# Mutating a helical minibinder against a nucleotidyl-binding protein

The binder covered a largely helical surface of its target, a nucleotidyl-binding protein from Campylobacterota, where hydrophobic side chains lay among charged and polar ones.

Target sequence: MSGITFSKINLSHLIDHHIALLERFGIKDEVPFSLIFFSLEERKEIDSLEMFQRILRRTDAIFNHSNHYVVMLTGTDWNGATEVLSGIQNFLDQEPFDNVVTYPEDGADAKALLHRLRDLVETNCNIKTDLLK

Starting binder, 84 residues: SAEAELLEKLKRYLRFYESRFRETLAELEGVDDEELRREAEALAEKFREVRGRVFEEGEPDKELVREIGKEIFEFIYKFYRRYR

A model of the two together, with the target as the first chain:
């Protein structure tokens, strides 16, 4: 699952599939995951994507549409996710907004998590993105 | 306690930057590049100084942590572009 794919449907299905696996193995309350959002300037997209792929783990999924990115950080709680996002935002010279949601605290399924993240992104950055619709 | 919260946040950021830096340093050991090794050594010394000021002296210096974090990510990116 590379970060140059698009479509909310793919992101939503991946999230719900991951939750179903956690439930099937009885570990949904023990193993969190997080979603983070950041935005890039379009002209730097290729170079920046290569850098983010290097910084992120192979188990993390990158979803991109235009200059907007959502990353699913498996096995990562809220604090870990904010560390990753802050590092990315700092590199991009962006304000440190906590555009982060964490399963299960911020929602029980993809719909709830993505809606929560959309609200945070709109509040913090005044950005509307097709990735979170 | 806003200052104490900032200090703890900066400590978490430095731990994260250190972790990513160490991973790249481990990969650099497998590559014959003296220029990057010298840069890595200089950056490591710089990082230790910043880490000491935040962890040992309790200085909640946001700009200092931002600066070293950018240098570490720029180093990681340089290694990636050159060898990956």
């Amino acid at each position: 699952m590379s970060g140059i794919t698009f479509s909310k449907i793919n992101l939503s299905h991946l999230i719900d599939h991951h939750i179903a696996l956690l439930e099937r193995f009885g570990i949904k309350d023990e193993v969190p995951f997080s979603l983070i959002f950041f935005s890039l300037e379009e002209r730097k997209e290729i170079d920046s994507l290569e850098m983010f792929q290097r910084i992120l783990r192979r188990t993390d999924a990158i979803f991109n549409h235009s200059n907007h990115y959502v990353v699913m950080l498996t096995g990562t709680d809220w604090n870990g996710a904010t560390e990753v996002l802050s590092g990315i935002q700092n590199f991009l010279d962006q304000e440190p907004f906590d555009n982060v949601v964490t399963y299960p605290e911020d929602g029980a399924d993809a719909k709830a998590l993505l809606h929560r993240l959309r609200d945070l992104v709109e509040t913090n950055c005044n950005i509307k993105t097709d990735l979170l619709k | 306690s806003a200052e104490a919260e900032l200090l703890e946040k900066l400590k978490r950021y430095l731990r994260f930057y250190e972790s990513r830096f160490r991973e790249t340093l481990a990969e650099l050991e497998g590559v014959d590049d003296e220029e990057l090794r010298r840069e890595a050594e200089a950056l490591a010394e710089k990082f230790r100084e910043v880490r000491g000021r935040v962890f040992e002296e309790g200085e909640p210096d946001k700009e200092l942590v931002r600066e070293i974090g950018k240098e570490i990510f720029e180093f990681i990116y340089k290694f990636y572009r050159r060898y990956r």

The binder faced this surface with helices 1 and 3. Each design was made from the best one so far, the incumbent, and compared with it. All structures and outcomes came from computational prediction, not from measurement.

## F16V

Once F16V was introduced, the predicted interaction weakened. Binder Phe16, in helix 1, had rested against target Glu83 and Val84, and the variant could not be placed reliably. The short, branched valine probably could not fill the space left by the ring.

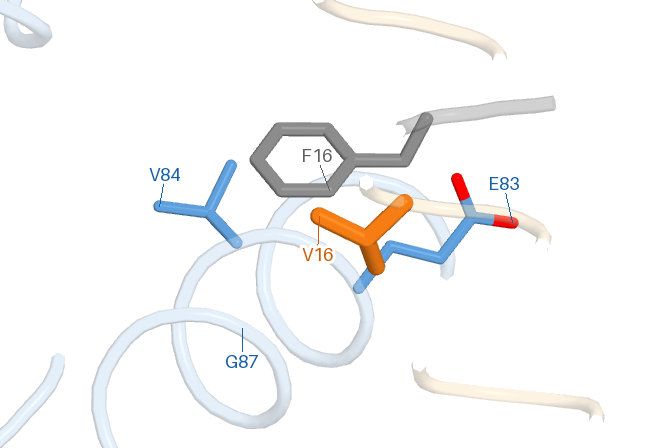
F16V near target Glu83, Val84 and Gly87, with the old side chain gray, the new one orange and target residues blue. Dashes in these pictures mark polar contacts in a single prediction; some don't hold up in repeat predictions, and the text doesn't count them.

## R20K+A42E+K62E+Y80F

The model suggested that R20K+A42E+K62E+Y80F enhanced recognition, and this design became the incumbent. Binder Lys20 kept the hydrogen bond to the backbone of target Ile55 without arginine's close approach to target Arg57, perhaps easing repulsion. Binder Phe80 lay against target Glu50 and Arg54 as tyrosine had, while positions 42 and 62 made no lasting contact.

Elsewhere, binder Arg12 reached target Asn79 and binder Tyr77 reached target Phe91, although the binder's Tyr17 and Tyr77 lost hydrogen bonds. No single mutation could be credited.

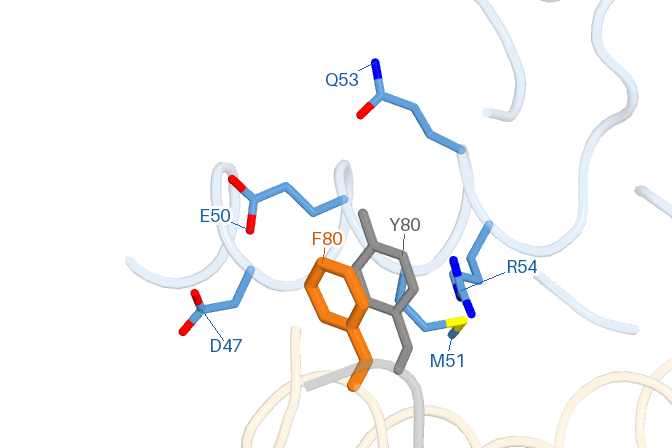
Y80F beside target Glu50, Met51 and Arg54.

## K70H+F80R

The prediction for K70H+F80R was that binding went sharply down. Binder Lys70 had formed a salt bridge with target Asp93, and binder Phe80 had covered target Glu50 and Arg54. No dependable binding mode emerged. Histidine is mostly neutral, and the new arginine might have repelled target Arg54, so either could have contributed.

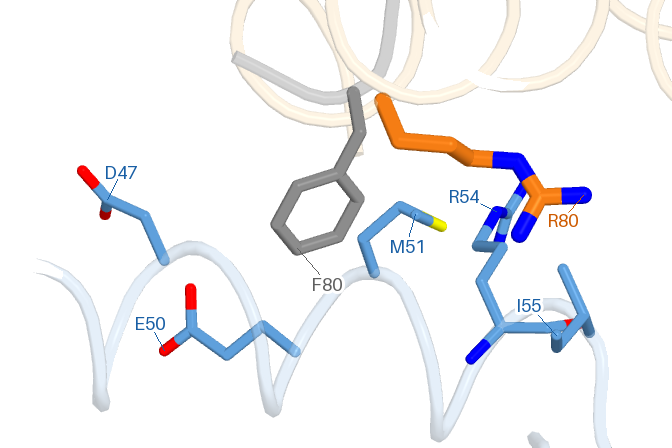
F80R overlaid on the incumbent's pose, near target Glu50, Met51 and Arg54.

## R12S+F73L

Of the incumbent and the R12S+F73L variant, the better predicted binder was the incumbent, by far. Binder Arg12 had paired with target Glu83, while binder Phe73 had sat against target Ile55, Gly87 and Phe91. The variant's placement was uncertain, plausibly because a charge and hydrophobic bulk were removed together.

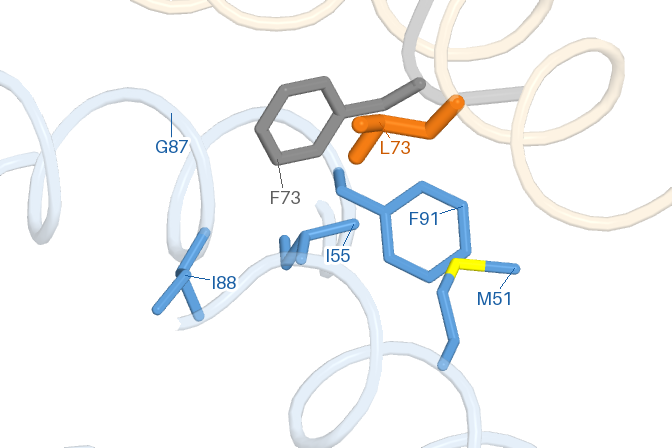
F73L among target Met51, Ile55, Gly87 and Phe91.

## R12Q+R66A

With R12Q+R66A in place, the modelled interaction weakened greatly, leaving no trustworthy arrangement of the complex. Neutral glutamine could not reproduce binder Arg12's salt bridge to target Glu83. Binder Arg66 had hydrogen-bonded to target Asn90 through its backbone, which alanine also has, so position 12 was the likelier cause, though an unproven one.

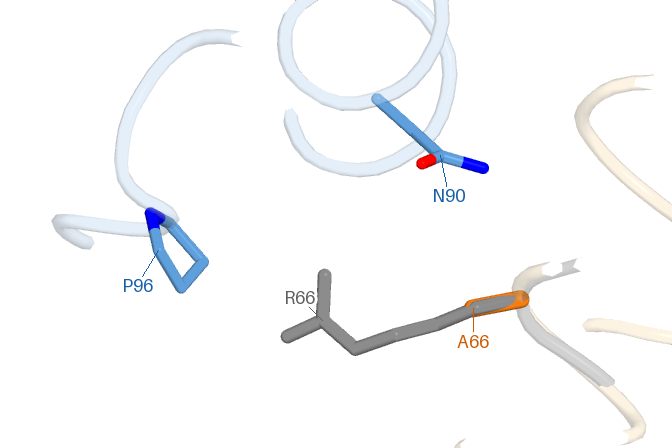
R66A overlaid on the incumbent's pose, near target Asn90 and Pro96.

## R81K

The model indicated that R81K improved recognition, and the mutation was carried forward. In binder helix 3, lysine preserved arginine's salt bridge to target Asp47 and also nestled against that residue. The slimmer side chain may have fitted more closely while supplying the same charge.

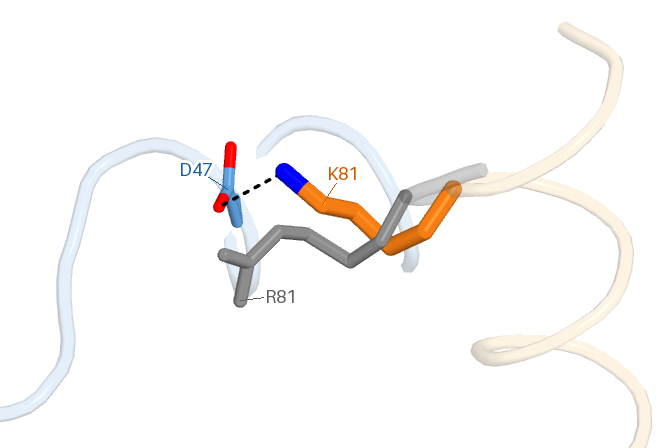
R81K beside target Asp47.

## F16I+R66N

For F16I+R66N, predicted binding was far down. Binder Phe16 had touched target Glu83 and Val84, and binder Arg66 had touched target Asn90, but the variant found no convincing position. Isoleucine, branched like valine, may have replaced the flat ring poorly, although asparagine's effect could not be separated.

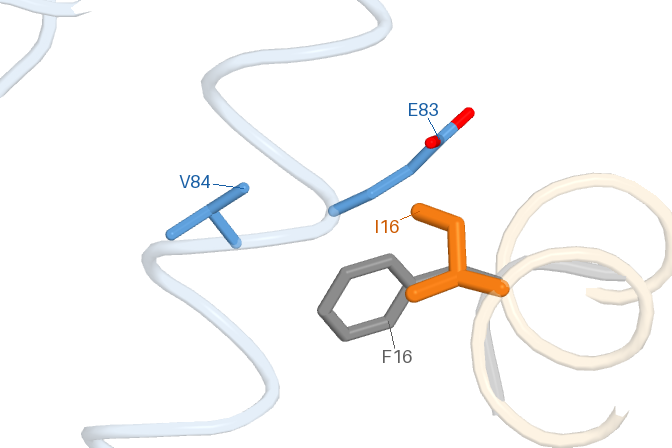
F16I overlaid on the incumbent's pose, near target Glu83 and Val84.

## Y83H

Between the incumbent and the Y83H variant, the better predicted binder was the variant, which took over. Neither tyrosine nor histidine at this loop position near the binder's C terminus touched the target consistently, so the contacts did not explain the gain.

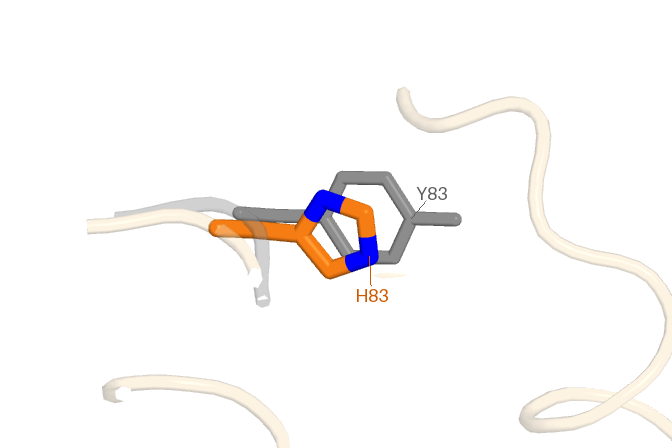
Y83H, with no target residue close enough to draw.

## R12Q+R84N

Once R12Q+R84N was introduced, the computed interaction became much weaker. Binder Arg12 had hydrogen-bonded to the backbone of target Asn79 and paired with target Glu83, whereas glutamine only grazed the latter. Binder Asn84 lost arginine's salt bridge to target Asp47, and binder Ile76 left target Met51. Removing positive charge opposite these acidic patches was a likely cause.

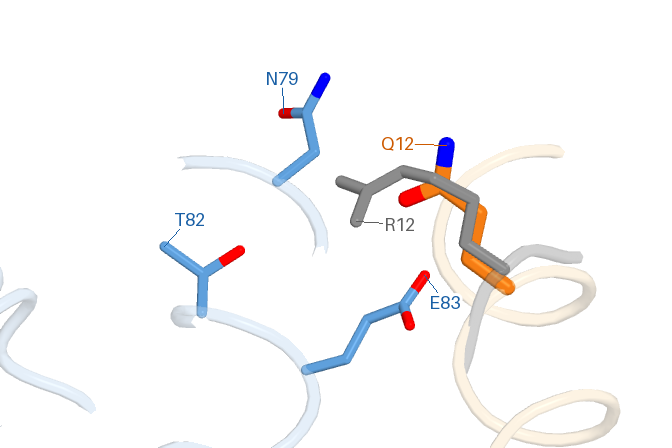
R12Q near target Asn79, Thr82 and Glu83.

## F16L+F80I

The model suggested that F16L+F80I severely hindered recognition. Binder Leu16 still met target Glu83 and Val84, and binder Ile80 met target Met51 as well as Glu50 and Arg54. However, binder Tyr17 lost its hold on target Gly87 and Asn90. Aliphatic side chains apparently reached the same partners without supporting the surrounding interface as the rings had.

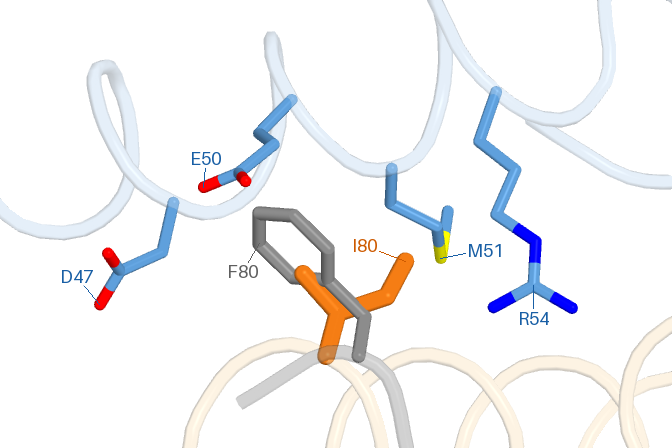
F80I beside target Glu50, Met51 and Arg54.

## F73L

The call for F73L alone was that predicted binding fell steeply. Binder Phe73 had spanned target Met51, Ile55, Gly87 and Phe91, and leucine no longer reached Ile55. A new hydrogen bond from binder Arg66 to target Asn90 did not compensate. This hydrophobic patch seemed to need the full breadth of the ring.

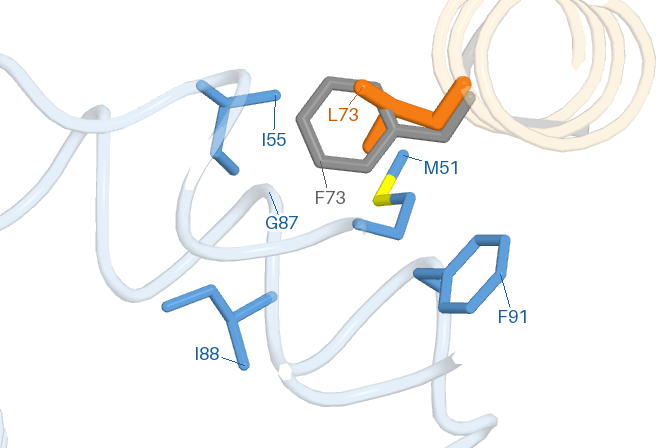
F73L facing target Met51, Ile55, Gly87 and Phe91.

## Y17H

Of the incumbent and the Y17H variant, the incumbent was expected to bind much better. Binder Tyr17 had lain over target Gly87 and hydrogen-bonded to target Asn90, while histidine only brushed the glycine. Binder Tyr13 took up those contacts but left target Glu83. Glycine leaves room on a helix surface that the larger ring probably filled better.

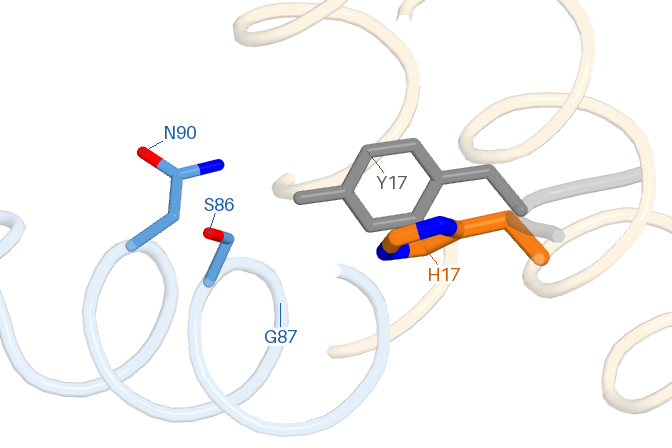
Y17H near target Ser86, Gly87 and Asn90.

## E27D+K70H

After E27D+K70H was introduced, the predicted interaction weakened markedly. Binder Asp27 retained glutamate's salt bridge to target Arg54. Binder His70 exchanged lysine's bridge to target Asp93 for a hydrogen bond to the backbone of target Asn90. The lost charge pair was the more evident explanation, though the shorter acid may also have mattered.

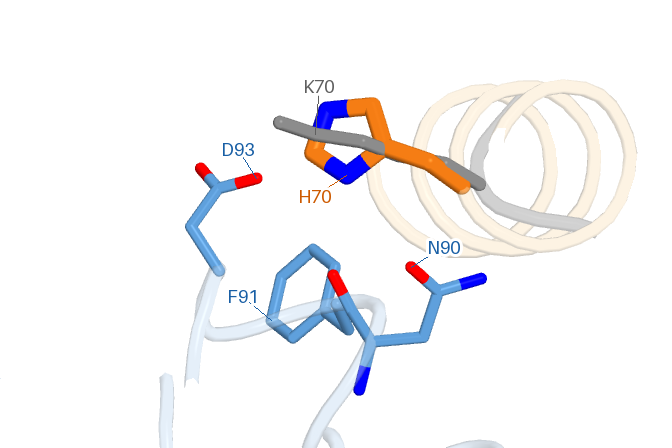
K70H near target Asn90, Phe91 and Asp93.

## E74F

According to the model, E74F strongly impaired recognition. Binder Glu74 had leaned on target Phe91, yet offering that ring an aromatic partner left the complex without a reliable structure. Phenylalanine may have been too bulky here, or the negative charge may have been useful.

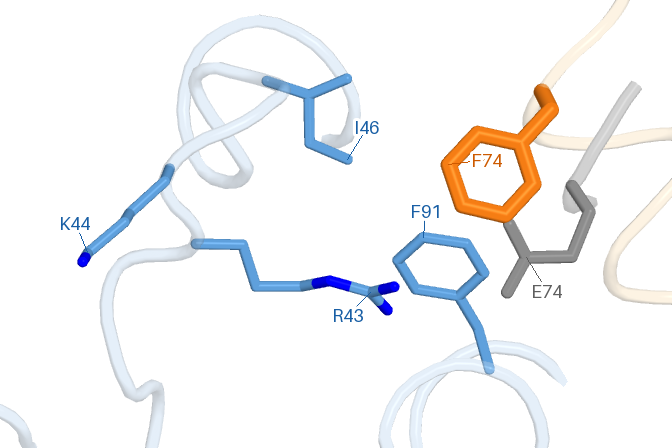
E74F near target Arg43, Lys44, Ile46 and Phe91.

## E5A+K9R

For E5A+K9R, predicted binding was up, and both mutations entered the incumbent. Binder Lys9 had lacked a stable partner, whereas arginine formed a salt bridge with target Asp98, probably helped by its longer reach. Binder position 5 made no persistent contact before or after, but a contribution from helix-favoring alanine could not be excluded.

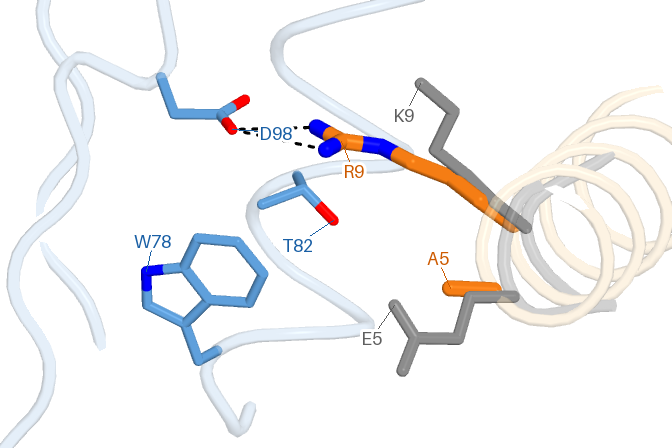
E5A+K9R with target Trp78, Thr82 and Asp98.

## K70S

Between the incumbent and the K70S variant, the prediction heavily favored the incumbent. Short, neutral serine could not replace binder Lys70's salt bridge to target Asp93, and the binding mode became uncertain. Together with the histidine designs, this single mutation suggested a need for a long, positive side chain.

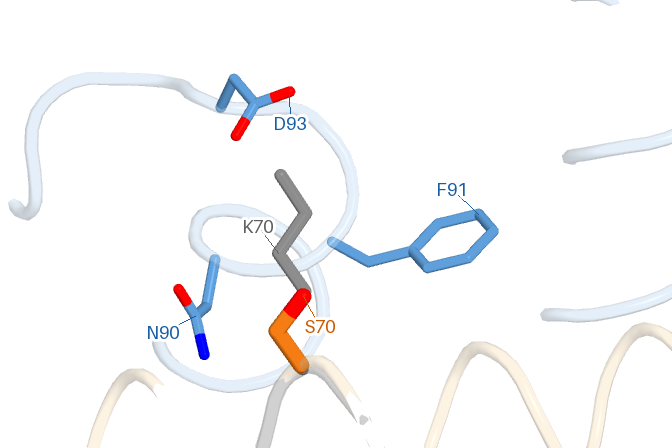
K70S overlaid on the incumbent's pose, near target Asn90, Phe91 and Asp93.

## F16Y

Once F16Y was introduced, the modelled interaction weakened sharply. The binder's ring kept contact with target Val84 but left target Glu83. Hydrogen bonds from binder Arg12 to target Thr82 and from binder Tyr17 to target Asn90 also disappeared. Even an added hydroxyl seemed to disturb a site closely matched to phenylalanine.

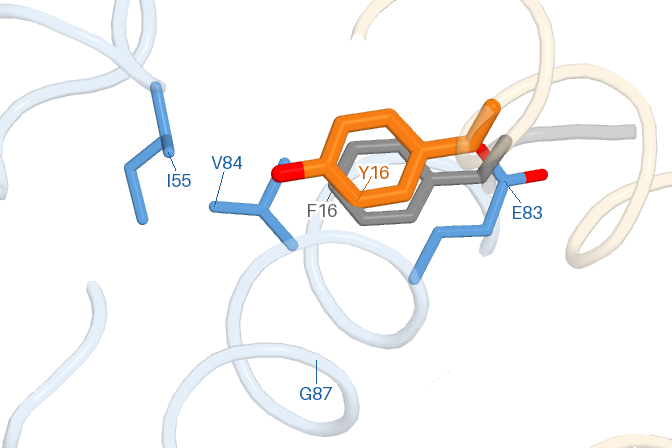
F16Y among target Ile55, Glu83, Val84 and Gly87.

## E27L+E74D+I76K+R84M

The model suggested that E27L+E74D+I76K+R84M greatly hindered recognition, and it could not position the variant with confidence. Binder Glu27 had paired with target Arg54, and binder Arg84 with target Asp47 and Glu50, but both replacements were uncharged. Aspartate shortened the side chain facing target Phe91, and lysine put a charge where isoleucine had met target Met51. The loss could not be apportioned among them.

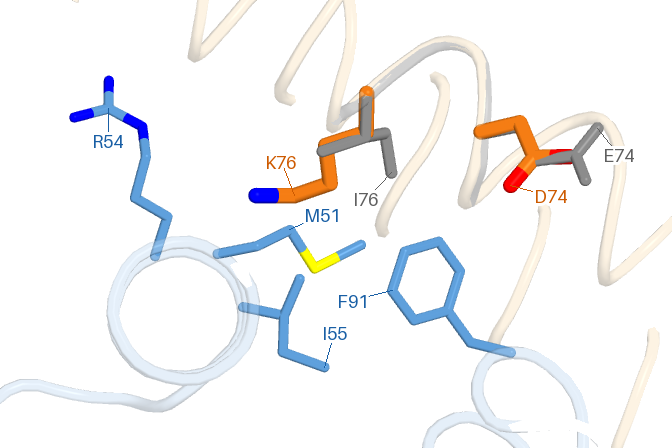
E74D+I76K overlaid on the incumbent's pose, near target Met51, Arg54, Ile55 and Phe91.

## E5A+K9R+R20K+A42E+K62E+Y80F+R81K+Y83H

The best design overall carried these accumulated mutations. It was predicted to bind far better than the starting binder, and its interface was modelled with confidence.

Final sequence: SAEAALLERLKRYLRFYESKFRETLAELEGVDDEELRREAEELAEKFREVRGRVFEEGEPDEELVREIGKEIFEFIYKFFKRHR

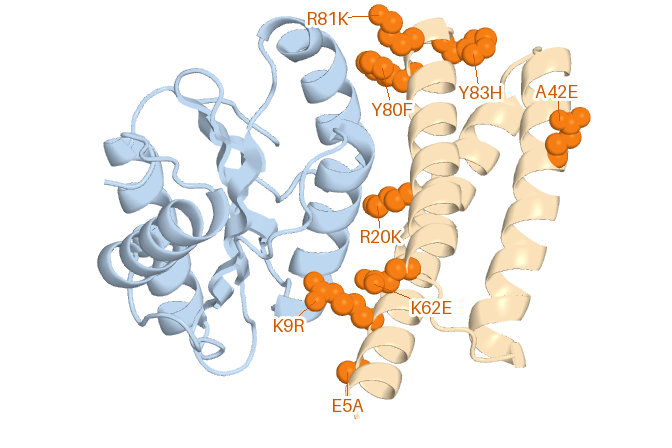
The final complex, with the target pale blue, the binder pale orange and side chains that differ from the start as orange spheres.

## What the predictions favored

The predictions favored an aromatic center on the binder: Phe16 against target Glu83 and Val84, Tyr17 against target Gly87 and Asn90, and Phe73 across target Met51, Ile55, Gly87 and Phe91. Single mutations supported each choice, as they did binder Lys70 opposite target Asp93, binder Lys81 opposite target Asp47, and binder Glu74 beside target Phe91.

Combined mutations gave less direct support for further complementary charges. The binder's Arg9, Arg12 and Arg84 faced the target's Asp98, Glu83 and Asp47/Glu50, respectively, and binder Glu27 faced target Arg54. The same caution applied to hydrophobic binder Ile76 on target Met51 and binder Phe80 over target Glu50 and Arg54.

The changes to avoid, according to these predictions, were shrinking the central rings, adding a hydroxyl at binder position 16, placing phenylalanine at binder position 74, and neutralizing the positive side chains that faced the target's acidic residues.